# Reshaping a nanobody against ribosomal protein bS6

The target is bS6, a protein of the bacterial small ribosomal subunit. The nanobody sits on a face of its β-sheet and the neighboring loops, where greasy and charged side chains mingle.

Target sequence: MRKPYEMVFILRPDLDEAQVRAAVERVTARIVERGGEVRSTEPWGKRRLAYPIRKHREGYYVLVRFDLDGQRVQDLKSAVALHEEVIRFLVCEAVPVQAPEAPAPVAAEAVPAGGGEAGC

Starting nanobody: EVQLVESGGGLVQAGGSLRLSCAASGSIRFVLEMGWYRQAPGKQRVVVASIRFDDDTYYSNSVKGRFTISRDNAKNTVYLQMNSLKPEDTAVYYCWLLGRGAREYWGQGTQVTVSS

The predicted pose of the binder on its target:
Amino acid sequence: MRKPYEMVFILRPDLDEAQVRAAVERVTARIVERGGEVRSTEPWGKRRLAYPIRKHREGYYVLVRFDLDGQRVQDLKSAVALHEEVIRFLVCEAVPVQAPEAPAPVAAEAVPAGGGEAGC
Amino acid sequence: EVQLVESGGGLVQAGGSLRLSCAASGSIRFVLEMGWYRQAPGKQRVVVASIRFDDDTYYSNSVKGRFTISRDNAKNTVYLQMNSLKPEDTAVYYCWLLGRGAREYWGQGTQVTVSS
């Protein structure tokens, strides 16, 4: 059964704009190839990393929201791991927000509404 | 407008333990990673430990085996259990949150002092 997911991946910092677009297309193609559907891609841009990853101190962040059969997620991770341009990634099941968008959660009594977490 | 509030700092003898807490509040739509940095007098602020949304953790070499990071997603709170504390762990400890757009948020800092 398809479930909503989010993936954040970090690209090598030495890619130009065209190379970034091509990398995003290649990585998101791995989702479509597995019967998934890409809902959105959101580039966050180049950022200094909190700690070095593969000796890089910067990376280009991209958020992808997608639907995929949960049984295919491990296969997707294996495929994304083969991309040399991706220096790190994570995939998390997106948890729908139950509360309205308006109030920010407070650590007190109202916060853990079913699922409780922000998406990945 | 995310606010981070640290607690749990203080003075402790070498070999002792402290537990730091950091609660995130405000307009929290997305949390990619939370963690702790520290800044000793005259030094640059450096990462101590972090935990990602998928529970992957990072520890600096100086704290591995002694410090443990954990989180409570229901409360948007991160904890740092600090055991076997040494005088060189003395620093201001800052809570850190990486949110949507890779935007960084910082707490005000809490002083940890380890006496010999």

Numbering runs sequentially along each chain, not by an antibody scheme, and every mutation is in the nanobody. All structures and outcomes come from computational prediction, not measurement.

## 1. Phe30→Trp/Arg52→Trp

In silico, this variant's affinity improves greatly over the starting design. In CDR1, Trp30 keeps phenylalanine's packing on the target's Val8 and Trp44 and adds a hydrogen bond to Glu6. In CDR2, Arg52 sat uncomfortably near the target's positive Arg88, whereas Trp52 packs against Arg88, Ile10, Leu90 and Tyr51, also hydrogen-bonding to that tyrosine. Either mutation could drive the gain, and both carry forward.

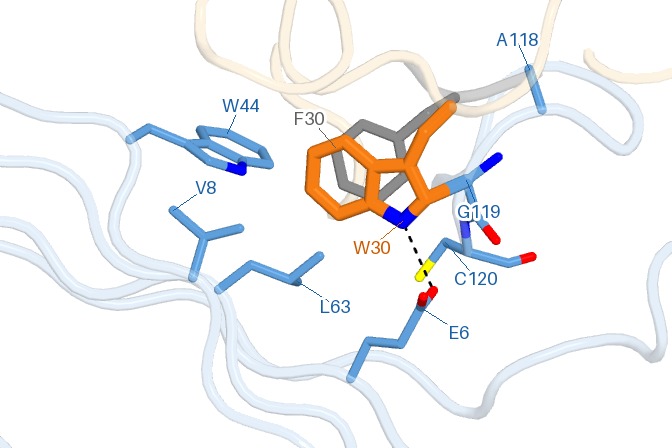
Phe30→Trp, old side chain gray and new orange, with target residues including Glu6, Val8 and Trp44 in blue. The close-ups each come from a single predicted structure, whose polar contacts are dashed; the discussion ignores those that don't recur across predictions.

## 2. Leu32→Gln

When Leu32→Gln is applied, the model expects binding to weaken. CDR1's Leu32 rests on the target's Val8, Tyr61 and Leu90. Glutamine keeps Val8 and reaches Trp44 but loses the others, suggesting that a polar amide suits this greasy patch poorly. Leucine stays.

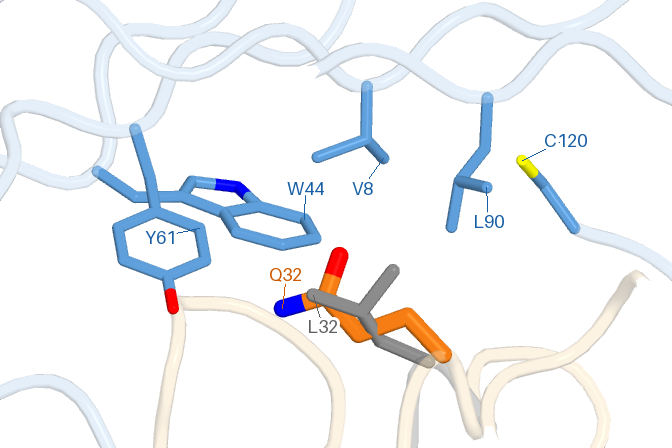
Leu32→Gln near the target's Val8, Trp44, Tyr61 and Leu90, with the old binder overlaid on the new pose.

## 3. Arg29→Ser/Val31→Ile

This variant is predicted to bind about as strongly as the best design so far. Arg29 only grazed the target's tail, and Val31 leaned on its Ala118. Neither replacement makes lasting contact, so those touches seem dispensable. Neither is kept.

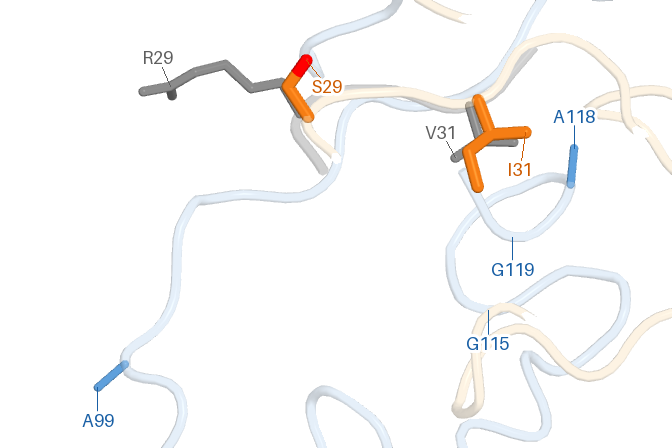
Arg29→Ser/Val31→Ile near the target's Ala118 and Gly119.

## 4. Leu98→Arg

In the Leu98→Arg variant, the modelled interaction is strengthened. Leucine in CDR3 simply packed against the target's Tyr61. Arginine keeps that packing and hydrogen-bonds to Tyr61 and the backbone of Arg48, apparently outweighing repulsion from the target's nearby Arg47. Arg98 carries forward.

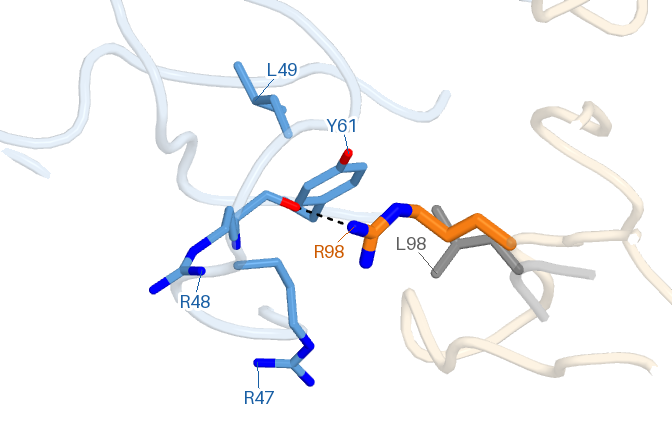
Leu98→Arg with the target's Arg47, Arg48 and Tyr61.

## 5. Leu32→Ala/Tyr58→Val

With these mutations, predicted affinity drops steeply. Ala32 gives up leucine's contacts with the target's Val8 and Tyr61, while Val58 in CDR2 still touches the target's Tyr51. Shrinking both side chains probably leaves the interface underpacked, though their shares can't be separated. Both are dropped.

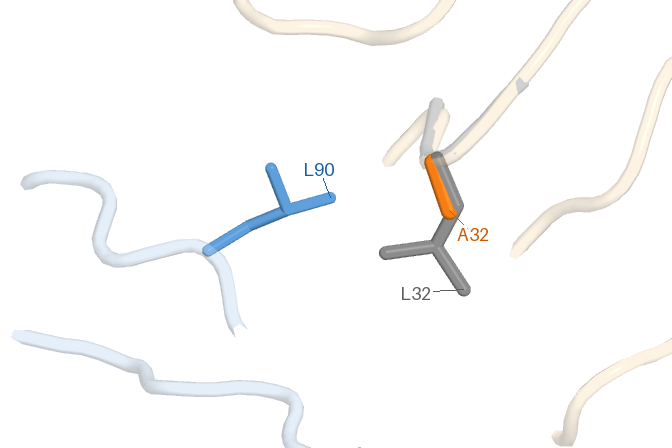
Leu32→Ala near the target's Leu90, with the old binder overlaid on the new pose.

## 6. Asp54→Gly/Tyr58→Ser

Judged against the best design so far, this variant's computed hold is looser. Gly54 loses aspartate's salt bridge to the target's Arg88 and its packing on Leu90. Ser58 still meets the target's Tyr51, but the nanobody's Trp52 loses that residue as the pose shifts. Either mutation could be responsible, and neither stays.

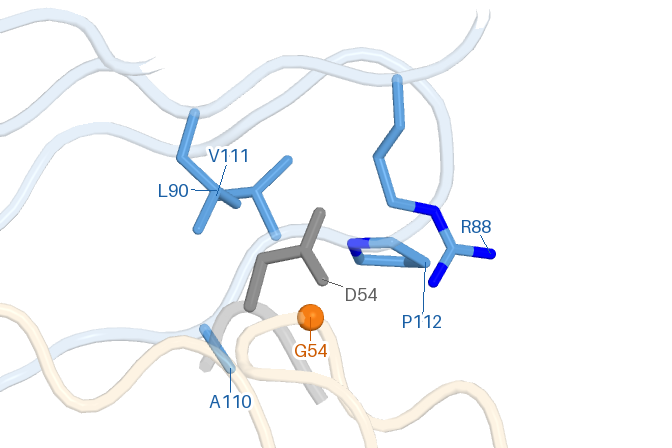
Asp54→Gly near the target's Arg88 and Leu90.

## 7. Phe53→Tyr/Tyr58→Leu

In silico, affinity declines sharply. Tyr53 gains a hydrogen bond to the backbone of the target's Cys120 but leaves Leu90. Leu58 still touches the target's Tyr51, yet Trp52 again loses its grip there. Tyr58 may help seat CDR2, although it is never mutated alone. The pair is discarded.

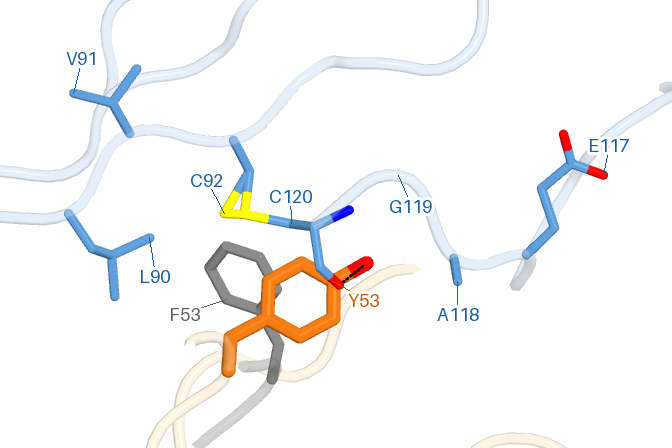
Phe53→Tyr with the target's Leu90, Cys92 and Cys120.

## 8. Asp54→Tyr

With Asp54→Tyr, predicted binding should persist about unchanged. Tyrosine abandons the target's Arg88 and Leu90 for Ala118, and Trp52 again loses the target's Tyr51, so that loss isn't always costly. The nanobody's Glu33 now pairs with the target's Arg88, perhaps compensating. Asp54 stays.

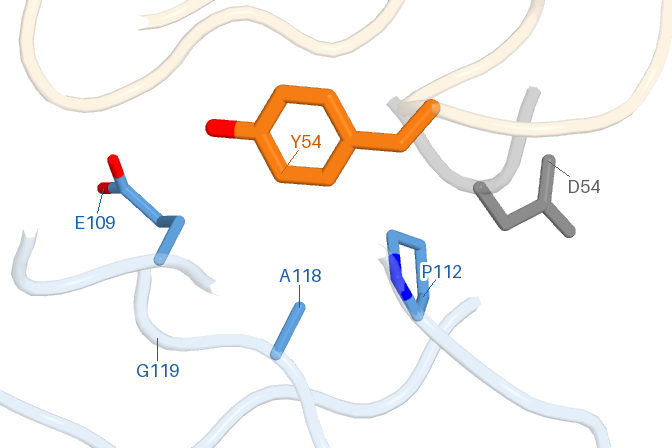
Asp54→Tyr near the target's Pro112 and Ala118, with the old binder overlaid on the new pose.

## 9. Phe53→Arg/Arg100→Tyr

This variant is predicted to bind more strongly than the best design so far. Arg53 preserves phenylalanine's packing on the target's Leu90, Cys92 and Cys120, and its charged tip adds a salt bridge to Glu6. In CDR3, Tyr100 trades arginine's salt bridge with the target's Glu42 for a hydrogen bond, still packing on Trp44. The credit can't be divided, and both carry forward.

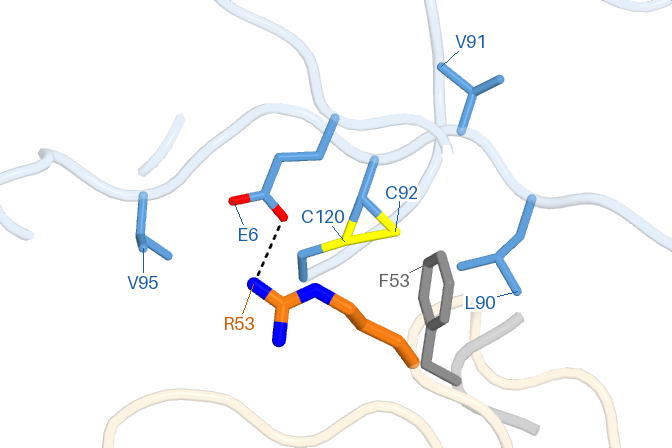
Phe53→Arg with the target's Glu6, Leu90, Cys92 and Cys120.

## 10. Trp52→Glu/Gly101→Phe

Here the modelled interaction is greatly weakened. Glu52 forms a salt bridge with the target's Arg88 but surrenders Ile10 and Tyr51. Phe101 retains glycine's backbone hydrogen bond to the target's Arg47 and adds packing on Trp44 and Pro103. Losing the tryptophan is a plausible cause, though replacing glycine could also strain CDR3. Neither is kept.

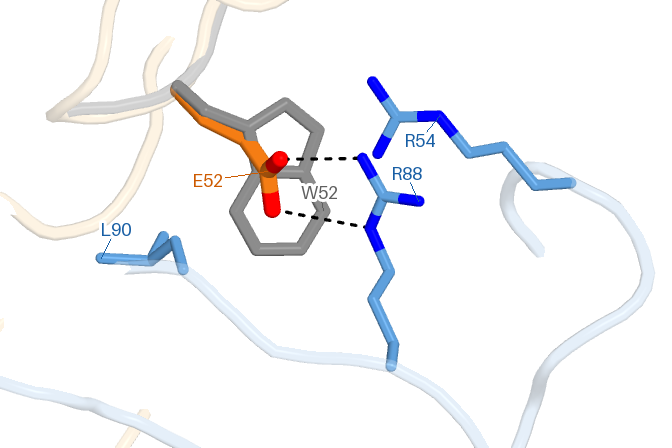
Trp52→Glu near the target's Arg88 and Leu90, with the old binder overlaid on the new pose.

## 11. Asp54→Asn/Tyr100→Leu

Where these mutations are made, predicted affinity is preserved. Asn54 loses the salt bridge to the target's Arg88, and Leu100 the hydrogen bond to Glu42, but they still pack on Leu90 and Trp44 respectively. Those polar links look optional. The best design so far stands.

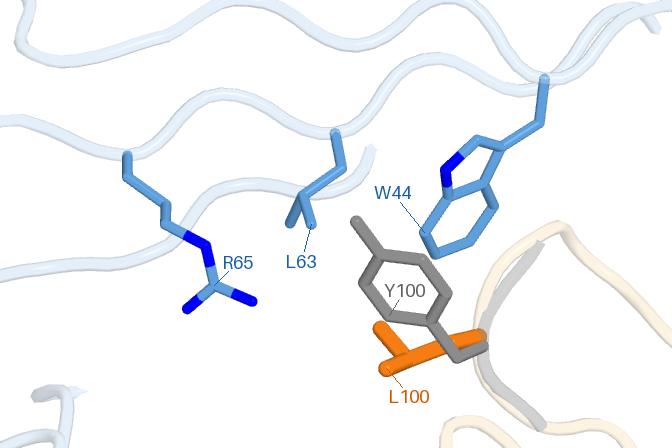
Tyr100→Leu near the target's Trp44, Leu63 and Arg65, with the old binder overlaid on the new pose.

## 12. Ser50→Ala/Gly99→Arg

This variant's computed hold on the target is looser. Position 50 only brushes the target's Tyr51, and position 99 its Trp44, before and after, so their own contacts explain little. The effect may be indirect: the pose shifts, and the nanobody's Trp30 loses the target's Glu6, Val8 and Trp44. Both mutations are dropped.

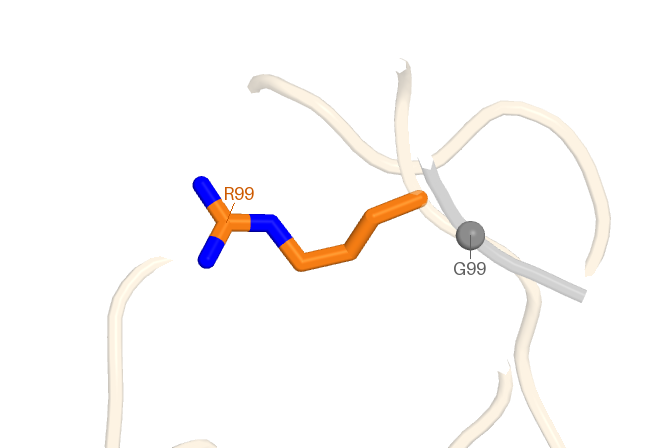
Gly99→Arg, with no target residue close enough to be drawn.

## 13. Trp52→Arg/Arg98→Gly

In silico, affinity falls far below the best design so far. The model finds no reliable placement for the nanobody, so its new contacts are unknown. The mutations remove both the tryptophan lying against the target's Tyr51 and Arg88 and the arginine bonded to its Arg48 and Tyr61. Neither is kept.

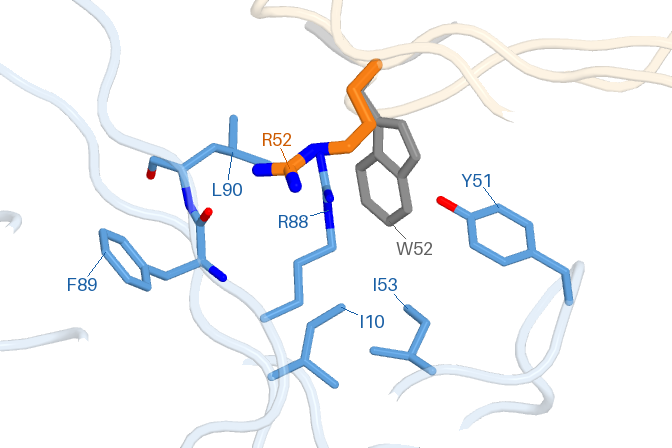
Trp52→Arg near the target's Ile10, Tyr51, Arg88 and Leu90, with the variant overlaid on the earlier design's pose.

## 14. Glu33→Lys

When Glu33→Lys is applied, binding is expected to weaken drastically. Both side chains merely skim the target's Ala50 and Tyr51, and Trp52 loses its packing on that tyrosine, which hardly explains so large a drop. Charge may matter, since this CDR1 position can reach the target's positive Arg88, as variant 8 shows. Glu33 stays.

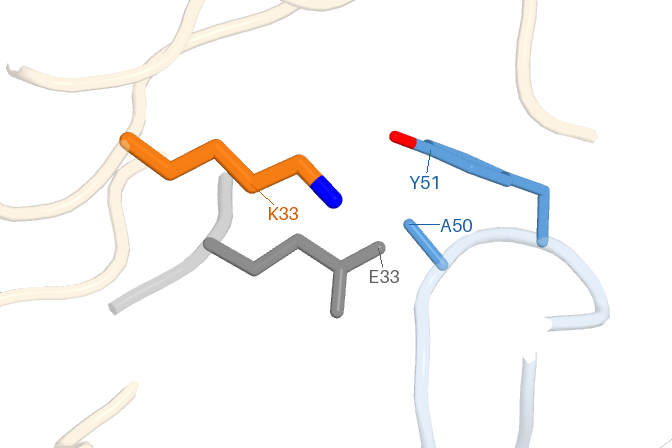
Glu33→Lys beside the target's Ala50 and Tyr51.

## 15. Asp54→Phe/Tyr100→Arg

This variant is predicted to bind more weakly than the best design so far. Phe54 exchanges the salt bridge to the target's Arg88 for packing on Cys92 and Cys120, while the nanobody's Arg53 loses Cys92. Arg100 regains its salt bridge to the target's Glu42 but sits near positive Arg65. Crowding or repulsion could be the cost, and neither mutation stays.

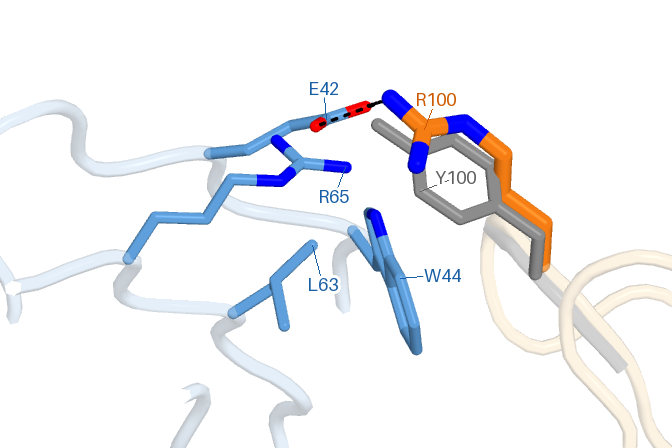
Tyr100→Arg with the target's Glu42, Trp44 and Arg65.

## 16. Asp54→Glu

In the Asp54→Glu variant, the modelled interaction is preserved. The longer acid keeps the salt bridge to the target's Arg88 and the packing on Leu90. With no clear gain, Asp54 stays.

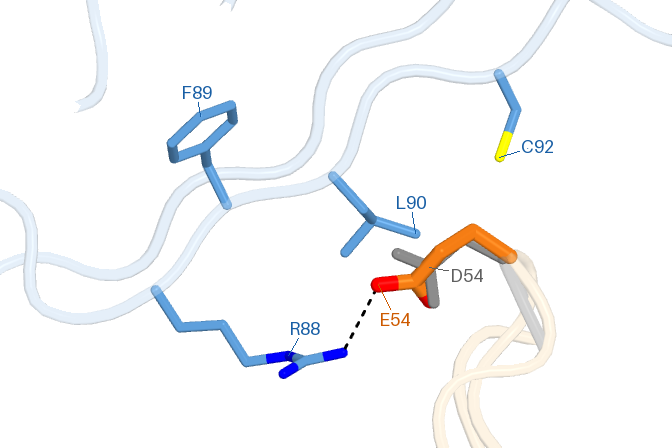
Asp54→Glu near the target's Arg88 and Leu90, with the old binder overlaid on the new pose.

## What this target wants

The best design overall is variant 9, carrying Phe30→Trp/Arg52→Trp/Phe53→Arg/Leu98→Arg/Arg100→Tyr. It has a confidently modelled interface and is predicted to bind far better than the start.

Final nanobody: EVQLVESGGGLVQAGGSLRLSCAASGSIRWVLEMGWYRQAPGKQRVVVASIWRDDDTYYSNSVKGRFTISRDNAKNTVYLQMNSLKPEDTAVYYCWLRGYGAREYWGQGTQVTVSS

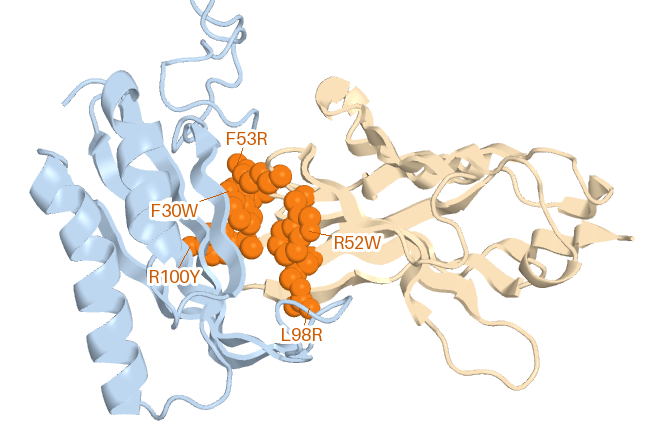
The final complex, target pale blue and nanobody pale orange, with the mutated side chains as orange spheres.

The predictions favor large side chains that both pack and make polar bonds. Trp30 covers the target's Val8 and Trp44 and bonds to Glu6, while Trp52 spans its Ile10, Tyr51, Arg88 and Leu90. Arg53 lies along the target's Leu90 and Cys92 and pairs with Glu6, and Arg98 engages its Tyr61 and Arg48 backbone. Of these gains, only Arg98's is isolated.

Around them, the predictions favor hydrophobic Leu32, acidic Glu33, aromatic Tyr58 and an uncharged, bulky residue at 100 against the target's Trp44. Position 54 is comparatively tolerant. They argue against glutamine at 32 and lysine at 33 and, on evidence from paired mutations only, against a charge at 52 or smaller side chains at 32 and 58.